Q: The target is a Mor transcription activator family protein from Eubacteriales.

Target sequence: MSYISAEKVLPTELINQIHKYVSGECLYIPVMHKKRKVWGMKSGYRQELDIRDSNIFALHQKGISVSELSEKYFLSEKSIYRIISKMSSIM

Starting binder sequence: NSPYVIIAGIATEAAAELIELAGDPENDPEEVLSLLEQFEYVLEKLLKKLRRDERNGGRDSERLKRDRRNAIEAVEILLEEAREEIKKVMAQQ

Predicted complex (target, then binder):
Amino acid sequence: MSYISAEKVLPTELINQIHKYVSGECLYIPVMHKKRKVWGMKSGYRQELDIRDSNIFALHQKGISVSELSEKYFLSEKSIYRIISKMSSIM
Amino acid sequence: NSPYVIIAGIATEAAAELIELAGDPENDPEEVLSLLEQFEYVLEKLLKKLRRDERNGGRDSERLKRDRRNAIEAVEILLEEAREEIKKVMAQQ
């Protein structure tokens, strides 16, 4: 399942609204947590990213193209190459 | 407000929030980088959609054409800013 929750970080909510607009959905102003919103990252987000990056690397090693990974993970090809390079240096 | 004004406002607010996160040294730079990369991707898609609307919208009102052009220009600026912020975050690692 998705490793990013659309409702846990305010920038993620805004990014999701842009995705929805691009997909042809109706615009809807997100609910803003003006006085109680935590503006930082949620607990455990770094671990979710580590898992995402490991999966990207493993799929690439199995022959999945950077272009396909870009579409699957909603990241530019440049970002996918960065992740692959990072994971290669760790191994 | 037209959908173009609304979406440009959402993109502008997202950029402001991300720049604020990137400027806080207590935030994990890898987490900030991931959010910036996701934002860059979605801005690229938004810009493509807006440019397609411009090509297809010759019959739109002058107000709507202006709002759309303004949104395109705003998104182009935000995309460049996101890319520069990514460079800055990467250079700090």

All structures here are models, and every gain, loss or tie is a computed estimate, not a measurement.

What does A14K/S34F do to the binder?

A: Computed binding drops sharply, and the model cannot place the binder reliably. Binder A14, in helix 1, rested on target L14, while S34, in helix 2, touched target L49 and hydrogen-bonded to R52. Lysine brings charge to a hydrophobic contact and phenylalanine cannot make that hydrogen bond, so either could be responsible.

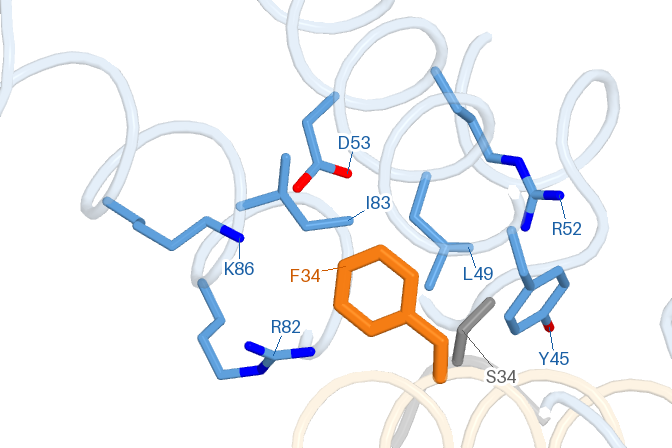
S34F near target L49 and R52, with the old side chain gray, the new one orange and target residues blue. Each close-up shows one of several predicted models, with close polar atoms joined by dashes; the text goes by what most predictions agree on, which may be fewer bonds.

Q: What about I6E/A14L/D53E?

A: Computed binding is essentially unchanged, so the start remains the baseline. Binder L14 extends to target P11 and I15, and E6 meets target L27 and I29. Binder E53, like the aspartate, only grazes target Y21. However, binder F39 loses target I15, so the larger leucine may simply redistribute the packing.

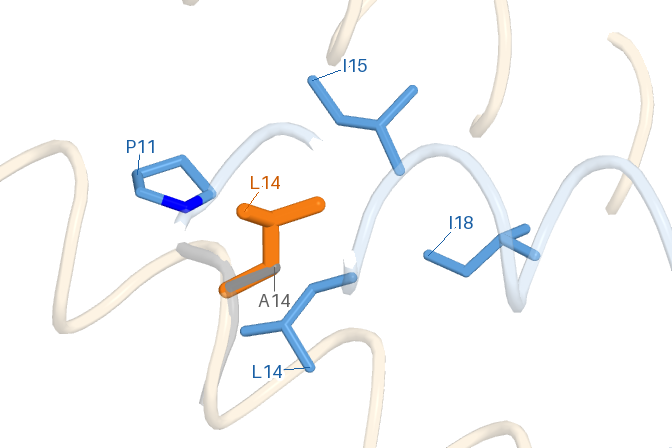
A14L among target P11, L14, I15 and I18.

Q: How does I10Q/S34L/K49F fare?

A: It underperforms badly in silico, with no dependable binding mode. Binder I10 lay against target L14, Q17 and I18, a largely hydrophobic patch that may suit glutamine poorly. The design also removes binder S34's hydrogen bond and replaces K49, which rested on target Y21 and V22.

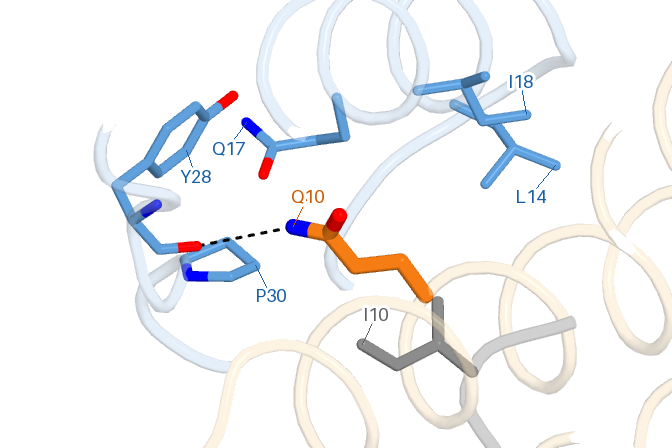
I10Q beside target L14, Q17 and I18.

Q: And E30A/V32A?

A: Computed binding falls steeply. Binder E30, in helix 2, formed salt bridges with target R82 and K86 and leaned on R46, whereas alanine only brushes target R46 and L49. Binder position 32 loses its faint contact with target M41. Removing an acid from this basic patch seems the likelier cause, though neither mutation appears alone.

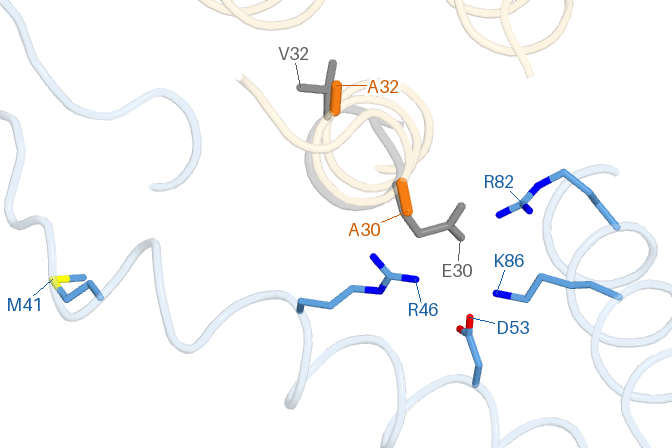
E30A/V32A with target M41, R46, R82 and K86.

Q: What happens with E44Q/K45Y?

A: The design does far worse in silico, and its placement becomes uncertain. Binder E44 only skimmed target S76, and K45 lay against target V22. These modest helix 2 contacts do not explain so large a loss.

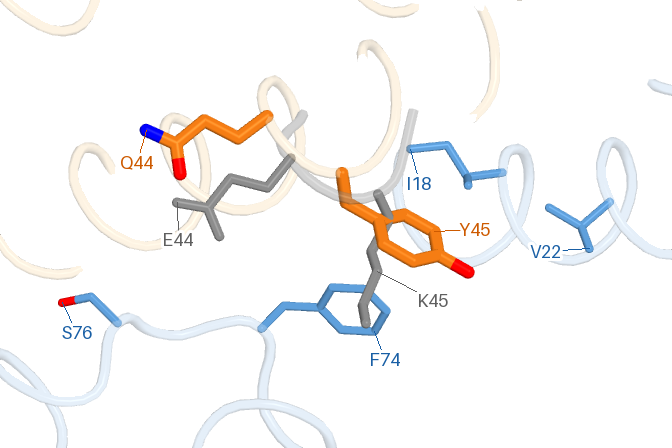
E44Q/K45Y near target V22, F74 and S76.

Q: What does D28G/E31R/Q38M do?

A: Computed binding goes far down, leaving no trustworthy complex. Binder D28, in a loop, formed a salt bridge with target R46. Binder E31 nestled among target M41, Y45, R46 and L49 and hydrogen-bonded to the R46 backbone, while binder Q38 hydrogen-bonded to target Y45. The mutations remove these polar partners and add positive charge near an arginine, which probably repels.

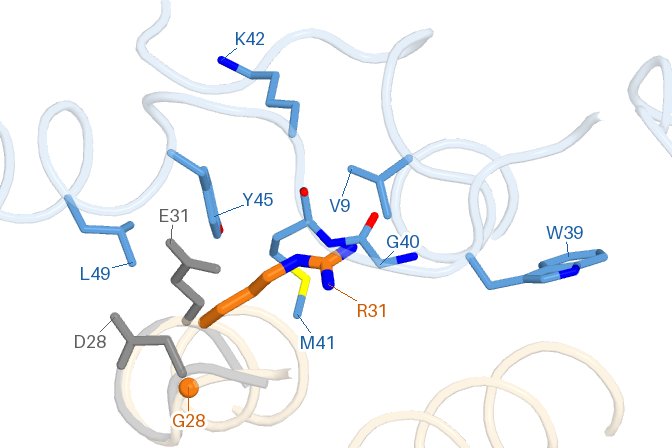
D28G/E31R laid onto the earlier design's pose, near target M41, Y45 and L49.

Q: How about E17D/E37D/V42L?

A: It underperforms heavily in silico, and no convincing pose emerges. Binder E37 hydrogen-bonded to target S79 and paired with R82, which a shorter aspartate may not reach. Leucine may crowd binder V42's place against target I18 and H19. Binder E17 had only a glancing contact with target P11.

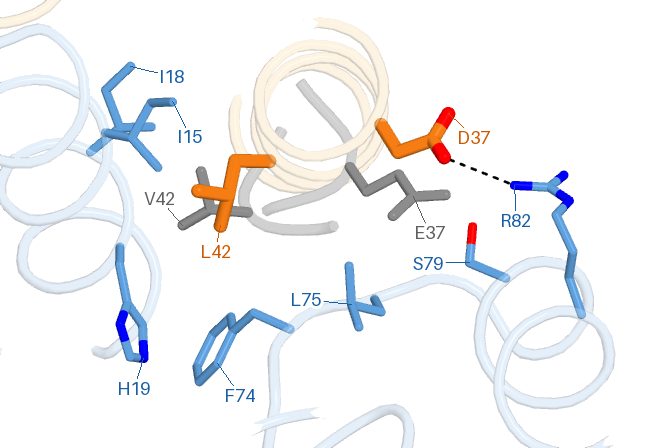
E37D/V42L with target I18, H19, S79 and R82.

Q: What comes of V42A/E84A?

A: It outperforms the baseline in silico and replaces it. Binder A42 still meets target I18 and H19. Nearby, binder F39 gains target I18 and Y41 gains target S76, although binder I10 loses target I18 and E37 loses its hydrogen bond. The smaller side chain may let helix 2 settle closer. Binder position 84, in helix 3, makes no lasting target contact, but an indirect contribution remains possible.

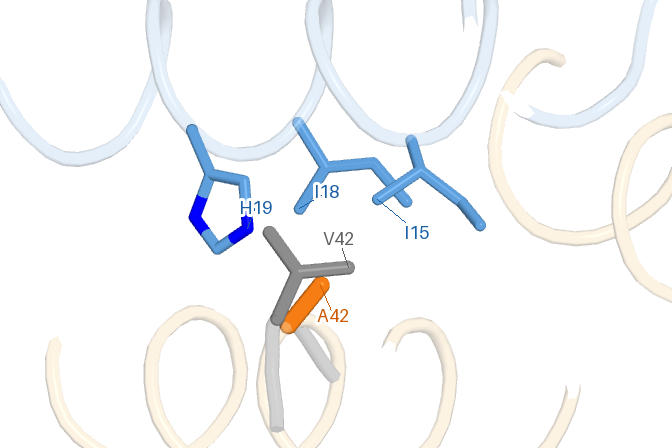
V42A facing target I15, I18 and H19.

Q: What about A14V/E17I?

A: Computed binding goes up, making this the baseline. Binder V14 keeps target L14 and adds I15. Binder I17 rests on target P11 and W39, where glutamate was scarcely engaged, and binder E37 regains its hydrogen bond to target S79. Moderately sized hydrophobic side chains appear to suit this nonpolar surface, though the mutations share the credit.

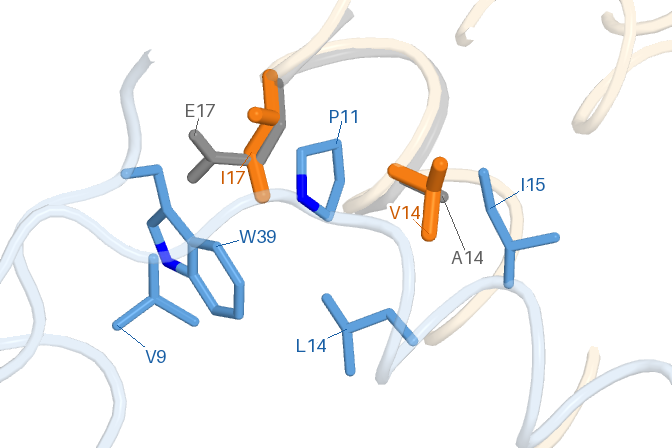
A14V/E17I against target P11, L14, I15 and W39.

Q: How does E30A/E37N/K49E fare?

A: Computed binding plunges, and the binder's position is unresolved. Neutralizing binder E30 and E37 removes their salt bridges to the target's R82 and K86 patch, a plausible cause. Binder K49, on target Y21 and V22, reverses charge at the same time.

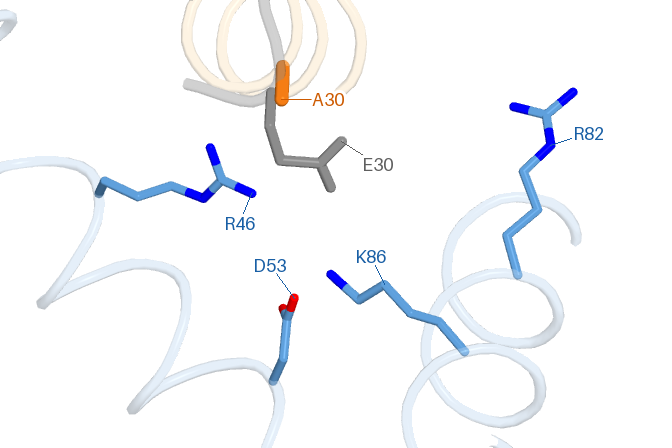
E30A near target R46, R82 and K86.

Q: And I17F/L18F/L33R?

A: It falls far short of the baseline in silico. Binder F17 keeps target P11 but loses W39. Binder F18 adds target I15 to its P11 contact, while binder V14 loses I15, suggesting that the rings crowd helix 1's packing. Binder R33 still touches target R82, as leucine did, but now sets like charges together.

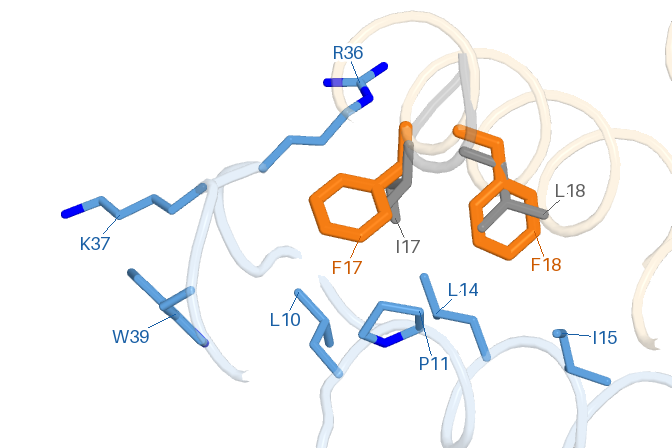
I17F/L18F beside target P11, I15 and W39.

Q: What does I6E/V32I/A74T do?

A: Computed binding rises, and these mutations join the baseline. The contacts offer little explanation: binder position 6 still only grazes target L27, position 32 still skims target M41, and position 74, in helix 3, stays out of steady contact. I6E also appeared in a design that made no difference, so it cannot be singled out.

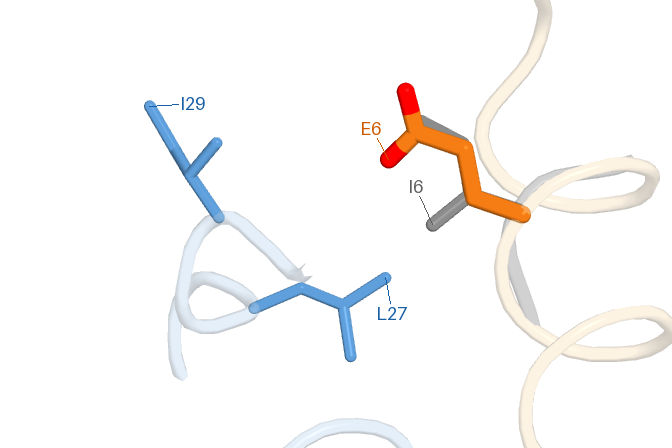
I6E near target L27 and I29.

Q: What happens with Y4W/E30D/F39Y?

A: The design underperforms in silico. Binder D30 forms a salt bridge with target R46 but loses those to R82 and K86, suggesting that length matters as well as charge. Binder Y39 keeps target I15 but loses I18, and binder W4, like the tyrosine, hardly reaches target Y21.

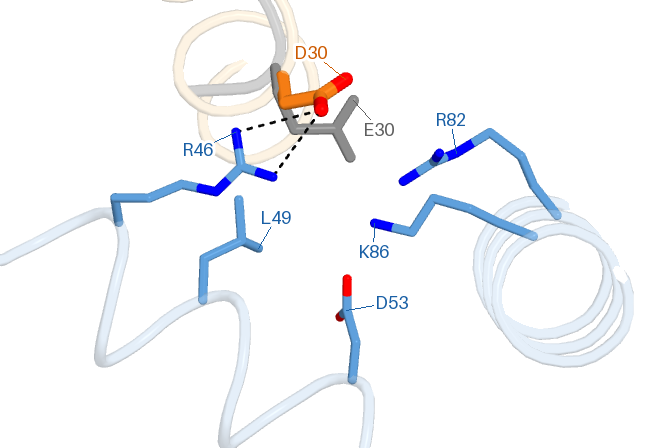
E30D among target R46, R82 and K86.

Q: How about D28S/F39I?

A: Computed binding goes down a long way. Serine cannot keep binder D28's salt bridge and only brushes target R46, while binder E30 also slips off that arginine. Binder I39 holds target I15 but loses I18, as tyrosine did, so phenylalanine may be the best shape for spanning both.

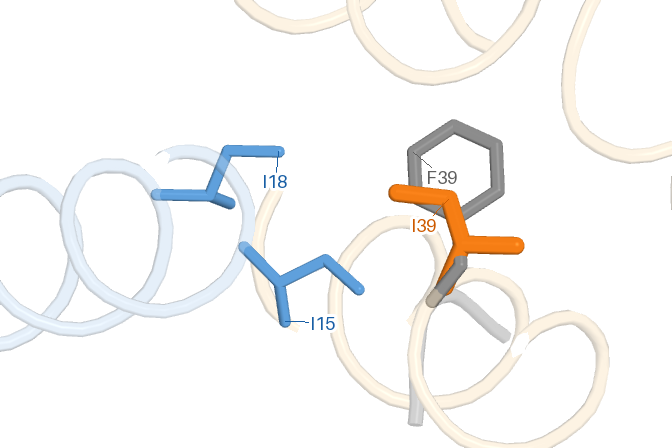
F39I next to target I15 and I18.

Q: What comes of E6R/N27D/E37H?

A: It underperforms severely in silico, without a credible docked arrangement. Histidine gives up the negative charge that paired binder E37 with target R82, a likely cost. Binder loop residue N27, which touched target M41, also gains a charge, and the peripheral position 6 reverses its own.

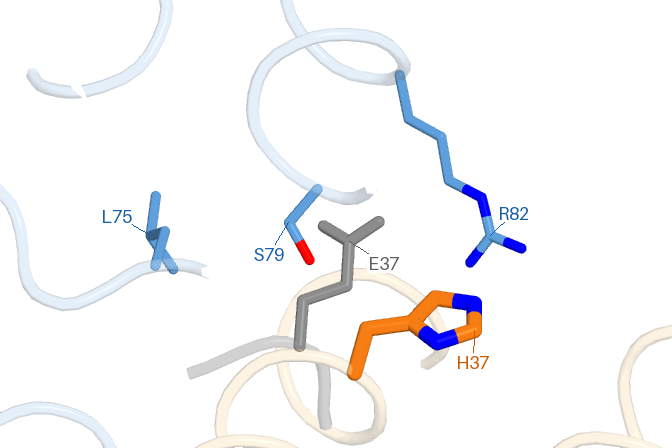
E37H near target L75, S79 and R82.

Q: And I10M/Y41I/K49V?

A: There is a large drop in computed binding, and the pose is in doubt. Binder Y41 covered target H19, F74, L75 and S76, a breadth isoleucine probably cannot match. Binder I10, on target L14 and L27, becomes more flexible, and valine shortens binder K49's reach toward target Y21 and V22.

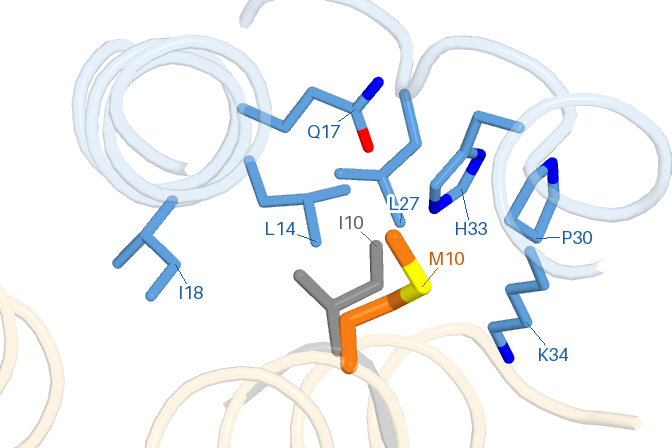
I10M laid onto the earlier design's pose, near target L14, I18 and L27.

Q: What does L33F/K49I do?

A: Computed binding declines steeply. Binder I49 keeps target V22 but loses Y21, perhaps because lysine's long chain lies better along the ring. Binder F33 still meets target R82, but binder E30 loses its salt bridge to that arginine, possibly disturbed by the added bulk.

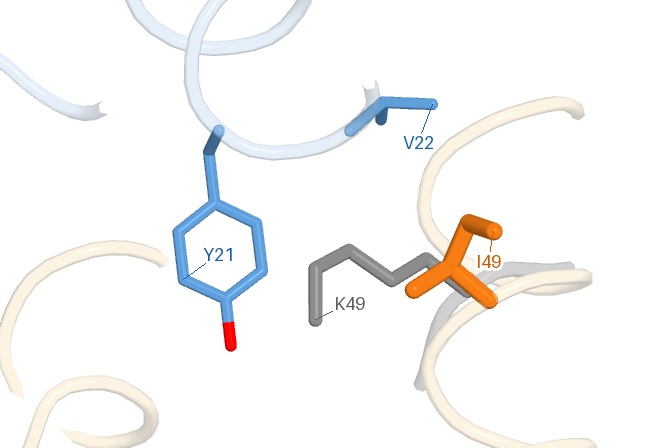
K49I beside target Y21 and V22.

Q: How does E6Q/E31I fare?

A: It underperforms the baseline in silico. Binder I31 retains the packing on target M41, Y45, R46 and L49 but cannot hydrogen-bond to the R46 backbone, which may account for the loss. Binder Q6 picks up target I29, while binder I10, L21 and N27 lose target L14, G40 and M41, respectively.

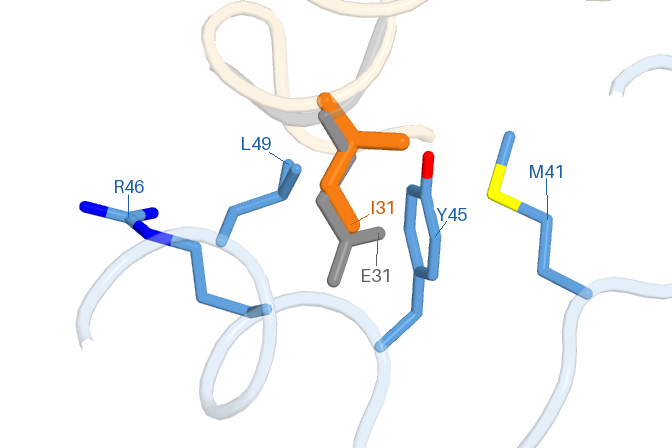
E31I among target M41, Y45, R46 and L49.

Q: Which design is best overall?

A: The one carrying I6E/A14V/E17I/V32I/V42A/A74T/E84A. It far outperforms the start in silico, and its interface is predicted with confidence.

Final binder sequence: NSPYVEIAGIATEVAAILIELAGDPENDPEEILSLLEQFEYALEKLLKKLRRDERNGGRDSERLKRDRRNAIETVEILLEEARAEIKKVMAQQ

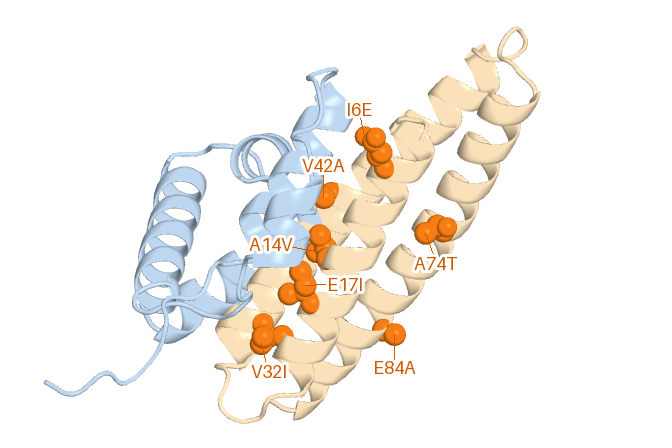
The whole final complex, with the target pale blue, the binder pale orange and side chains that differ from the start as orange spheres.

Q: What does this target want from a binder?

A: The predictions favor a close hydrophobic fit beside a polar network, though mutations came in groups, so each position's role is inferred.

In binder helix 1, they favor medium aliphatic side chains, I7, I10, V14 and I17, over target P11, L14, I15, I18, L27 and W39. In binder helix 2, they favor aromatic F39 across target I15 and I18, Y41 against target H19, F74 and L75, and a small alanine at 42. Binder L46 and the long lysines K45 and K49 cover the target's Y21 and V22 patch.

The target's basic patch of R46, R82 and K86 is best met by binder D28 and full-length glutamates at 30 and 37. Binder E31, S34 and Q38 supply hydrogen bonds to the target's R46 backbone, R52 and Y45, respectively.

The predictions argue against shortening or neutralizing those acids, placing positive charge near the target's arginines, losing the hydrogen bonds, replacing binder K49, or adding bulk at binder positions 17, 18, 33 and 42.